Our target was the pyridoxal phosphate homeostasis protein from Bacillota, or possibly one domain of it: MMEKLSAEEFDRNLEEVQKRLKAALEKSGRSEDEVTLLAATKTVDPDTVNYAIDKGIKYVGENRMQELLSKYKLLKPVHSHFIGHLQTNKVKDIIDKVEMIESVHSLKLANEISKQAAAAKVQIDVLLEINIGNEETKSGFAPNAAENAVREIAKLPNIHIKGLMCIPPAADVPEDARKYFRNMYKLFLDIRGKNIDNSSMSVLSMGMSHDFDIAVSEGATLVRVGTSLFGKRNYNI

And our starting design was this 74-residue minibinder: MTERQRRLLELVRQLRDRMDDGAWELERLAGMFEEAVEEGDEAAMRRVYRNMLEARGPHAERFARVMEEIREVL

Folding the sequences together gives this model.
Amino acid sequence: MMEKLSAEEFDRNLEEVQKRLKAALEKSGRSEDEVTLLAATKTVDPDTVNYAIDKGIKYVGENRMQELLSKYKLLKPVHSHFIGHLQTNKVKDIIDKVEMIESVHSLKLANEISKQAAAAKVQIDVLLEINIGNEETKSGFAPNAAENAVREIAKLPNIHIKGLMCIPPAADVPEDARKYFRNMYKLFLDIRGKNIDNSSMSVLSMGMSHDFDIAVSEGATLVRVGTSLFGKRNYNI
Amino acid sequence: MTERQRRLLELVRQLRDRMDDGAWELERLAGMFEEAVEEGDEAAMRRVYRNMLEARGPHAERFARVMEEIREVL
């Protein structure tokens, strides 16, 4: 038996997320306009996403190209990001359907994004994904390679660097992610201080349902929240 | 594309279709696996598969059938 998330359940979830977000901002001495709440809509049906937009969600993020393509024409106006692993051969399909790609994990991918953006005559904002834990199993730029990657990508046409993103190593206790968020913020500020032409460091995307309040306290400007908004979803069998 | 590559892509896409954001780490690894298969990078396919096995954690039972089918094709 499959049950759709009710409007009342979503409203409660949103209120709880907003309370957590507000409390983290107040505790950190930050104002509410310093952090963007992005709804991670992987596996969420278009009607539920549209209800969330009606309730004030301004930003959505999709993980997979095929799911994004199936949904985008059905959504009310909203800021759309691509936040999942992006394969070079799929850039063409999404380049004119999102305003930001948060998951640029390599120079090879950045070059393809620039090429496809130019071909589609669009400008695309990007974040560089940082492998902040230096885990050989994860994609993303090594922290010590991030500045050079920014300098190289800043030379590319039709692409504009807005900042950094991370998904830190998995942890049993959310507090264990704090050190990674702190290191991300340090890197973010270090690169910002270099004043690299044709780039900015205005977006720091980190923190998810389990730890976004910690990420906010460590300087996040964008948090990506899925299950805390939409609950656990049952897949069709 | 080889028949083996086609089968591996079919399986990993089934896997990704069943992941919610509670399986975020595994979803990212599955995307990397899909890329490795498309590129025909044998070493990457095997390395990422091992990493997927380790990242299953609380999801091990949920995905066990598809993971075993991938192993059999590898």

The site consisted largely of target loops. The binder's first helix lay against target R64 and Y235, and the loop after it reached target K42, G226 and T227. Its second helix ran past target N63, I167, M208 and K138 toward H85 and Q87.

Every structure and binding effect described here was computed, and none was measured. A script chose the replacements, applying them each time to the best binder so far, which we'll call the parent.

## Design 1: position 22

We began with G to E at position 22, and the prediction was reduced affinity. Binder G22 sat in the loop between the first two helices, without a steady target contact. With glutamate there, the binder could not be placed with confidence. Lost contacts didn't explain this, but glycine permits unusually tight turns, and the loop may have needed one. The starting design remained the parent.

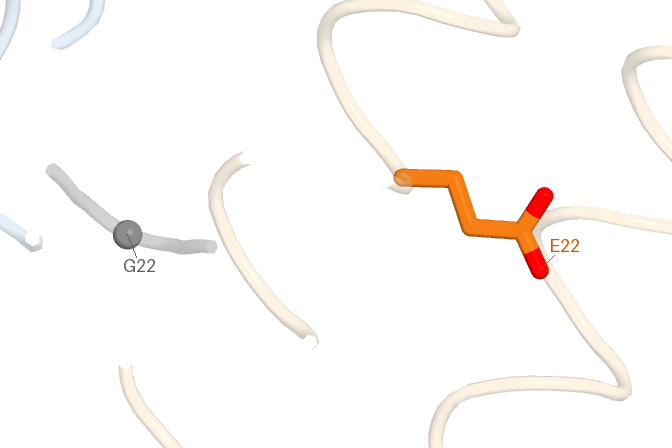
G to E at position 22, laid onto the parent's pose, with the old side chain gray and the new one orange; target residues, blue in these close-ups, are too distant to appear here. Throughout, dashed lines are the polar contacts of just the one model drawn; the text goes by what most predictions agree on, which may be fewer bonds.

## Design 2: positions 24 and 47

As for W to A at position 24 with R to E at position 47, the binder ended up with far better predicted binding. In the second helix, W24 had rested against target N63, I167 and M208, and alanine kept only M208. Position 47, in the third helix, made no steady contact before or after.

Nearby, binder D21 gained packing against target M208 and a hydrogen bond to the backbone of S209, while binder E25 stopped packing against target K138. Removing the large ring may have let the loop settle closer, though we couldn't separate that from the charge reversal at 47. Both replacements went forward in the new parent.

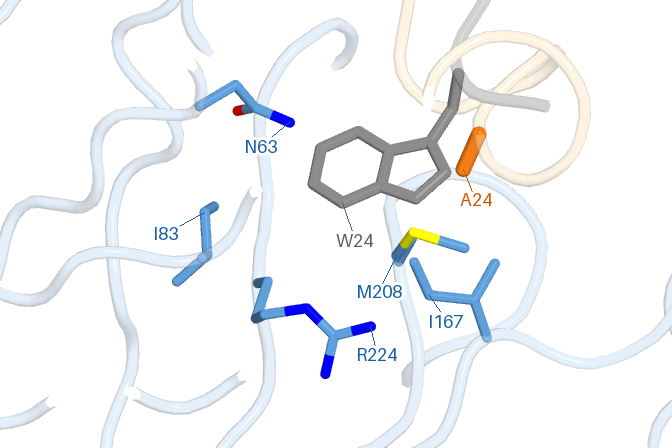
W to A at position 24, with target N63, I83, I167, M208 and R224.

## Design 3: position 32

The effect of M to Q at position 32 was a large drop in predicted target engagement. Binder M32, in the second helix, had leaned on target H85 and S139, and the glutamine version had no reliable placement. The two side chains are similar in length, which suggested that this patch preferred methionine's nonpolar surface to an amide. We kept the parent.

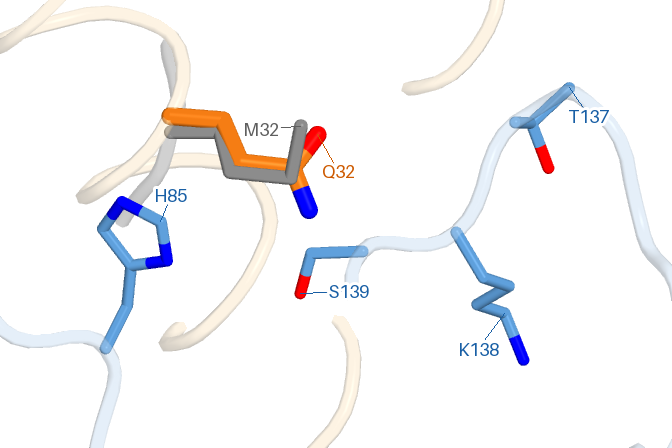
M to Q at position 32, with target H85, T137, K138 and S139.

## Design 4: positions 20 and 35

With D to N at position 20 and E to D at position 35, the interaction was predicted to suffer badly. In the binder's loop, D20 had hydrogen-bonded to target T227 and Y235 and touched R233. In the second helix, E35 had hydrogen-bonded to target H85 and rested against Q87. One replacement removed a charge and the other shortened a side chain, so either could explain why no convincing complex emerged. Neither was kept.

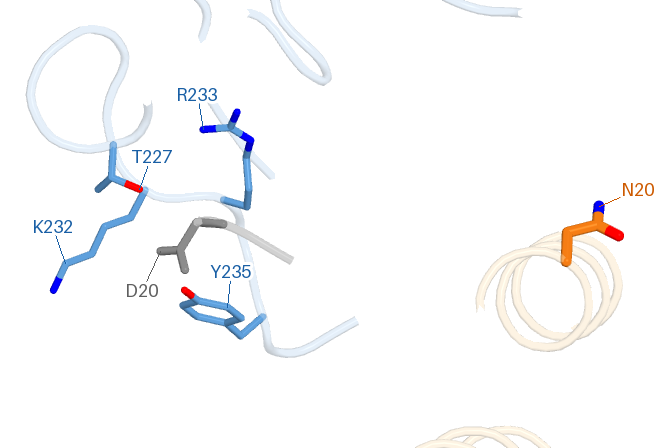
D to N at position 20, laid onto the parent's pose, with target T227, K232, R233 and Y235.

## Design 5: position 22

For G to E at position 22, now on the parent from design 2, the prediction was sharply reduced affinity. Here binder G22 just grazed target H210, and the glutamate variant again lacked a dependable placement. Crowding near that histidine was possible, but a strained loop would account for the results on both parents. Glycine stayed.

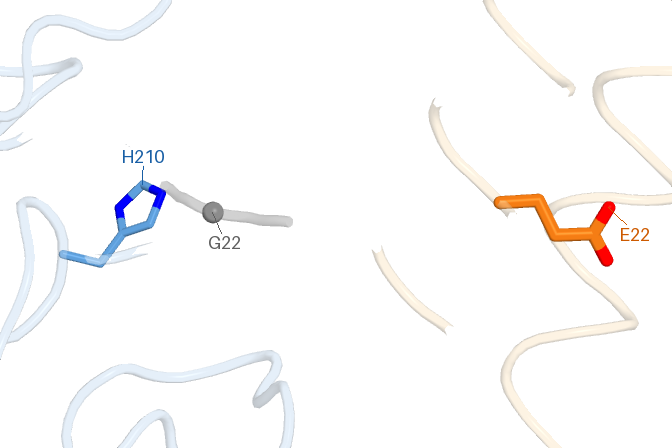
G to E at position 22, laid onto the parent's pose, with target H210.

## Design 6: position 27

As for E to D at position 27, the binder was predicted to bind about as well as before. E27, in the second helix, had packed against target K42 and N63 and hydrogen-bonded to N63. The shorter aspartate traded these contacts for a salt bridge with target K42, while binder R16 lost its backbone hydrogen bond to that lysine. The gain and the losses apparently balanced, and the parent stood.

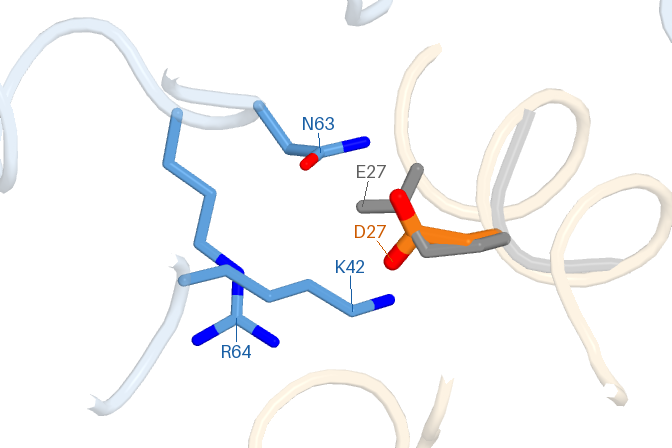
E to D at position 27, with target K42, N63 and R64.

## Design 7: position 18

Replacing R with L at position 18 left modelled target engagement far below the parent's. At the end of the first helix, R18 had lain along target N234 and I237. With leucine, the binder's position became uncertain. You might expect leucine to suit an isoleucine neighbour, but arginine's reach or charge seemed to matter more. The replacement was dropped.

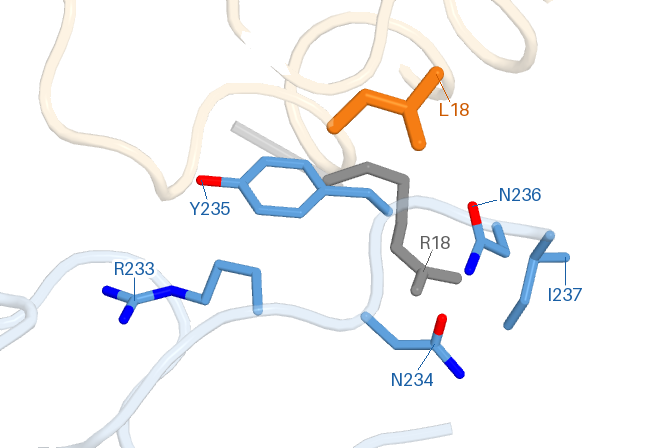
R to L at position 18, laid onto the parent's pose, with target R233 through I237.

## Design 8: positions 25 and 28

With E to V at position 25 and R to M at position 28, the interaction was expected to suffer. Both sat in the second helix. Binder E25 had touched target P169 and hydrogen-bonded to the backbone of A170, despite the like charge of nearby E135. Binder R28 had formed a salt bridge with target E129 and a hydrogen bond with S139. The new side chains offered only packing, valine against target K138 and methionine against K138, S139 and I167.

Elsewhere, hydrogen bonds to target K42, N63 and Q87 disappeared, new ones reached the backbone of target Y235 and I237, and binder E27 gained a salt bridge with target K42. Nonpolar packing probably made a poor substitute for the polar contacts, though neither replacement was tested alone. The parent was retained.

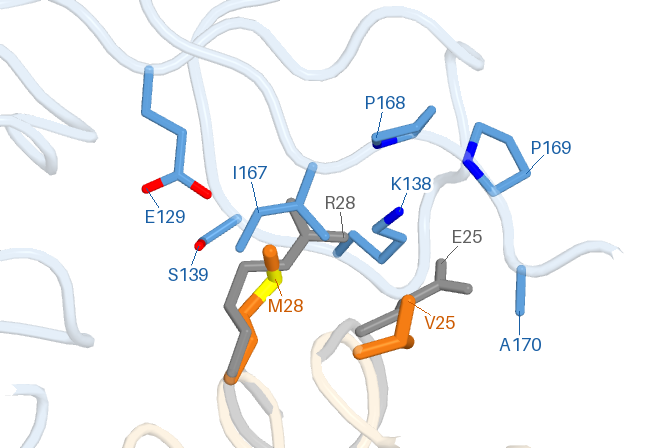
E to V at position 25 and R to M at position 28, with target E129, K138, S139 and I167 through A170.

## Design 9: position 24

For A to G at position 24, the computed verdict was a large loss of affinity. Alanine had packed against target M208, whereas glycine only brushed M208 and I167. Binder R28 also lost its hydrogen bond to target S139, and binder R13 came near the like charge of target R64. So smaller was not always better: alanine's methyl group plausibly supplied packing and steadied the helix. Alanine stayed.

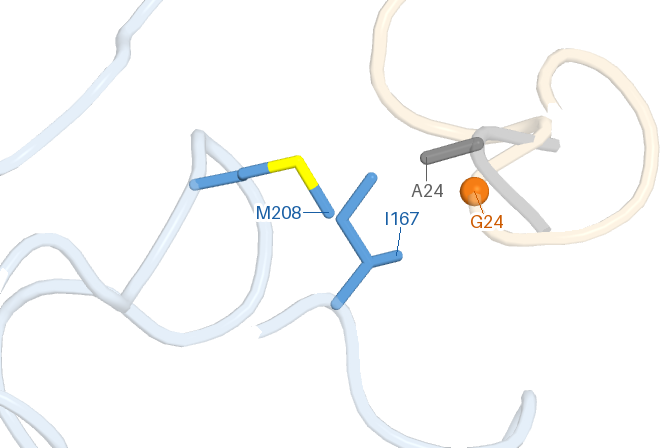
A to G at position 24, with target I167 and M208.

## Design 10: positions 18 and 22

As for R to L at position 18 with G to E at position 22, predicted binding ended up far worse. The parent had met target N234 and I237 through R18 and skimmed target H210 through G22, while the variant gave no trustworthy arrangement. Each replacement had been unfavourable alone, and neither rescued the other. Both were discarded.

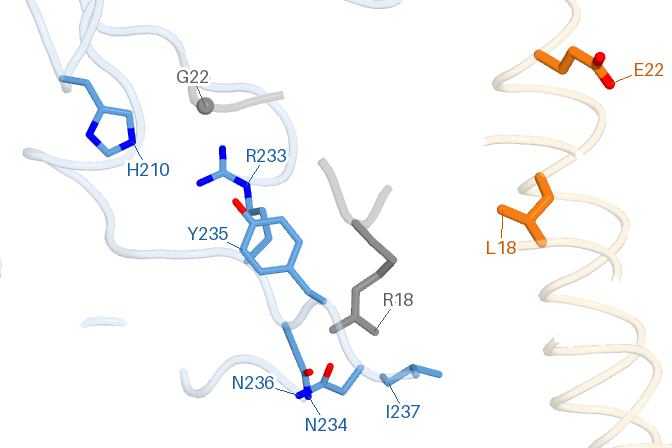
R to L at position 18 and G to E at position 22, laid onto the parent's pose, with target H210 and R233 through I237.

## Design 11: positions 22 and 31

The effect of G to E at position 22 with G to A at position 31 was greatly reduced engagement in the model. Binder G22 had made glancing contact with target H210, as had G31, in the second helix, with target H85. The variant could not be positioned reliably. Since glutamate at 22 had done that by itself, we learned little about alanine at 31. The parent stood.

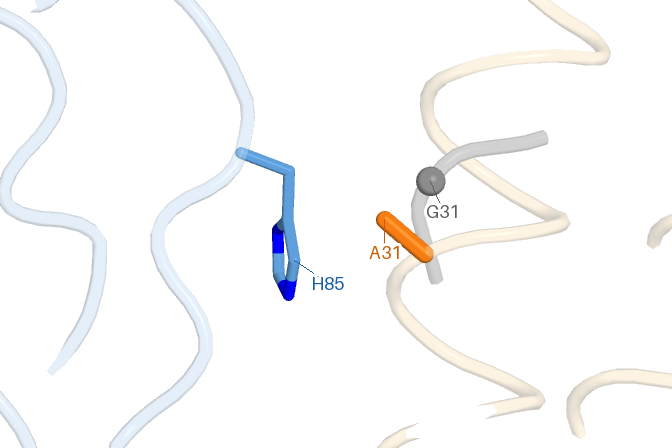
G to A at position 31, with target H85.

## Design 12: positions 22 and 32

With G to E at position 22 and M to Q at position 32, the predicted interaction suffered heavily. Binder G22 had sat lightly by target H210, and binder M32 against target H85 and S139. No clear binding mode emerged, consistent with each replacement's result alone. Neither went forward.

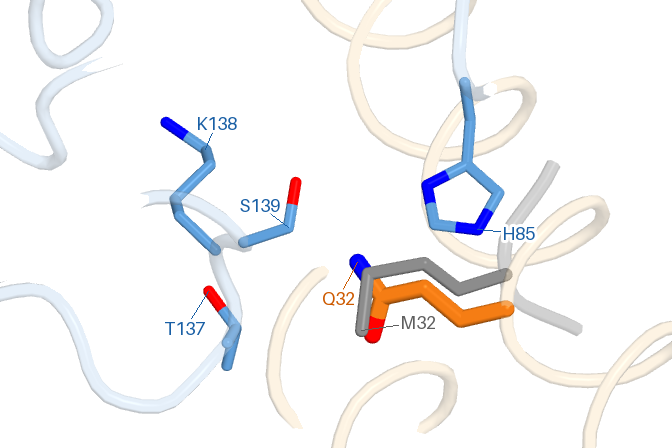
M to Q at position 32, with target H85 and T137 through S139.

## Design 13: positions 24 and 62

For A to F at position 24 with R to M at position 62, the prediction was much lower affinity. Binder A24 had touched target M208, and R62, in the fourth helix, had rested on target Y235. The new contacts were too uncertain to read. Phenylalanine may have crowded the site, but the starting design had accommodated a still larger tryptophan, so losing the arginine could also have mattered. We kept the parent.

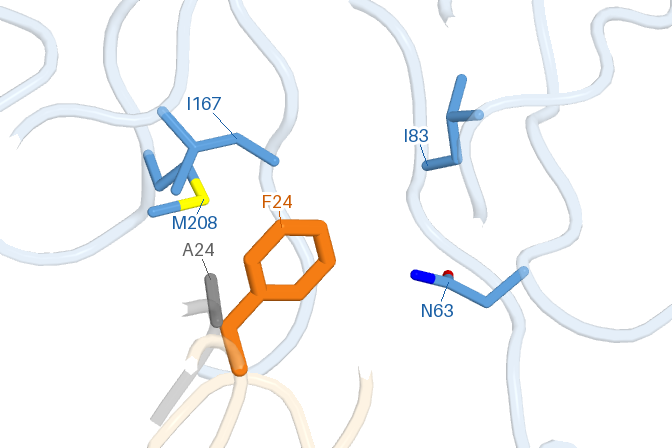
A to F at position 24, with target N63, I83, I167 and M208.

## Design 14: positions 20 and 21

As for D to A at position 20 with D to E at position 21, the binder was expected to bind far worse. Its D21 had nestled against target M208, G226 and T227, hydrogen-bonding to the backbone of S209 and G226 and the side chains of S209 and T227. Such a cluster of amides and hydroxyls suits a precisely placed carboxylate.

The variant had no secure placement. Glutamate may have been too long, and alanine could not supply D20's side-chain hydrogen bonds to target T227 and Y235. We couldn't divide the blame, and neither was kept.

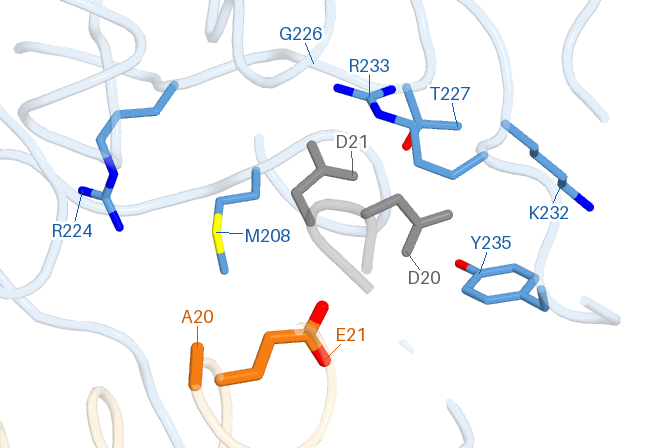
D to A at position 20 and D to E at position 21, laid onto the parent's pose, with target residues including M208, G226, T227, R233 and Y235.

## Design 15: position 20

Replacing D with W at position 20 greatly reduced predicted target engagement. Aspartate had fitted among target T227, R233 and Y235, whereas tryptophan left the complex ill-defined. Position 20 changed alone here, strengthening the inference that a small acidic side chain suited it. Aspartate stayed.

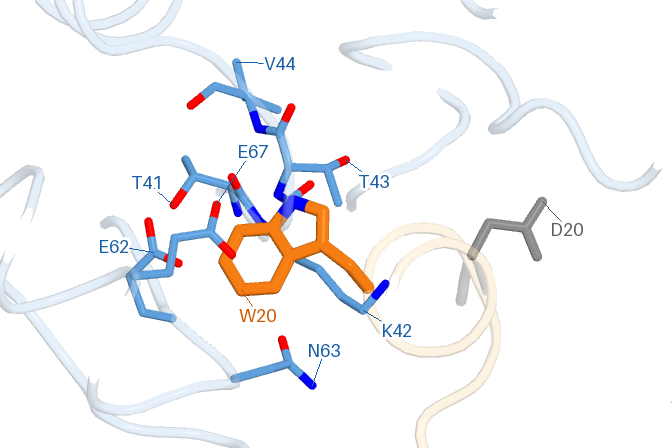
D to W at position 20, laid onto the parent's pose, with target T41 through V44, E62, N63 and E67.

## Design 16: position 19

With M to A at position 19, the interaction was predicted to benefit greatly. This loop residue hydrogen-bonded to target K42 through its backbone, so alanine preserved the contact. The gains came from its neighbours: binder D17 added a backbone hydrogen bond to target K42 and packing against T43, and binder D20 packed against target T227. Trimming the methionine probably let this stretch sit more snugly. This design became the parent.

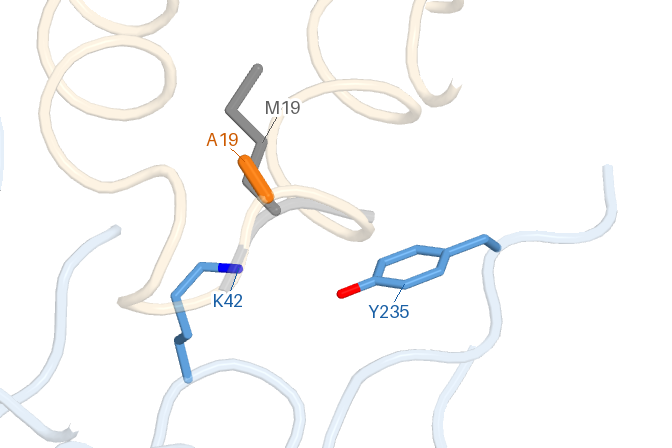
M to A at position 19, with target K42 and Y235.

## Design 17: positions 22 and 32

For G to E at position 22 with M to Q at position 32, now on the new parent, the prediction was a steep loss of affinity. As before, binder G22 had grazed target H210, binder M32 had lain against target H85 and S139, and the variant could not be placed convincingly. Alanine at 19 evidently did not offset the pair, and the parent stood.

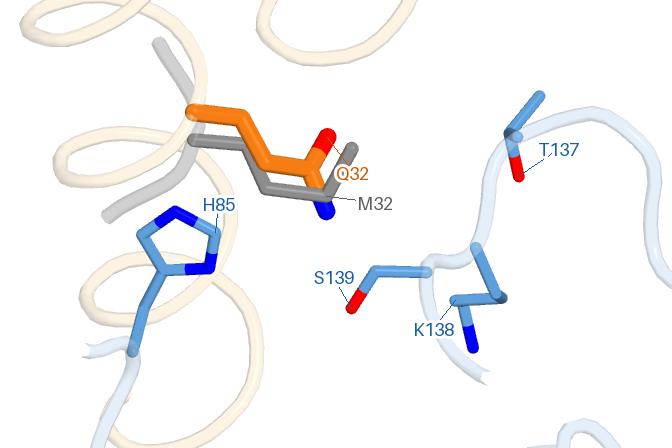
M to Q at position 32, beside target H85, T137, K138 and S139.

## What the predictions favoured

The best design overall was design 16, with M to A at position 19, W to A at position 24 and R to E at position 47. Its interface was modelled with confidence, and its predicted binding was far better than the starting design's.

Here is its sequence: MTERQRRLLELVRQLRDRADDGAAELERLAGMFEEAVEEGDEAAMREVYRNMLEARGPHAERFARVMEEIREVL

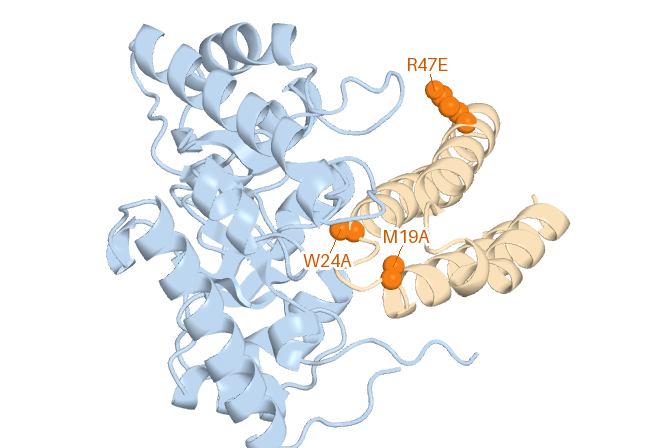
The whole final complex, with the target pale blue, the binder pale orange and the side chains that differ from the start as orange spheres.

So what did this target want? The predictions favoured a compact, acidic binder loop: alanine at 19 beside target K42, aspartate at 20 against target T227 and R233, aspartate at 21 among target S209, G226 and T227, and glycine at 22. On either side, they favoured arginine at 18 near target I237, alanine at 24 against target M208, and methionine at 32 against target H85 and S139.

They also favoured keeping the charged binder pair E25 and R28, which in the final model formed salt bridges with target K138 and E129, respectively. Position 27 accepted either acid. Positions 21, 25, 28, 31, 35, 47 and 62 were never changed alone, so their individual preferences remained less certain.

The clearest replacements to avoid, by these predictions, were leucine at 18, tryptophan at 20, glutamate at 22, glycine at 24 and glutamine at 32. The favoured binder shed bulk in and beside its loop while keeping the polar side chains that met the target.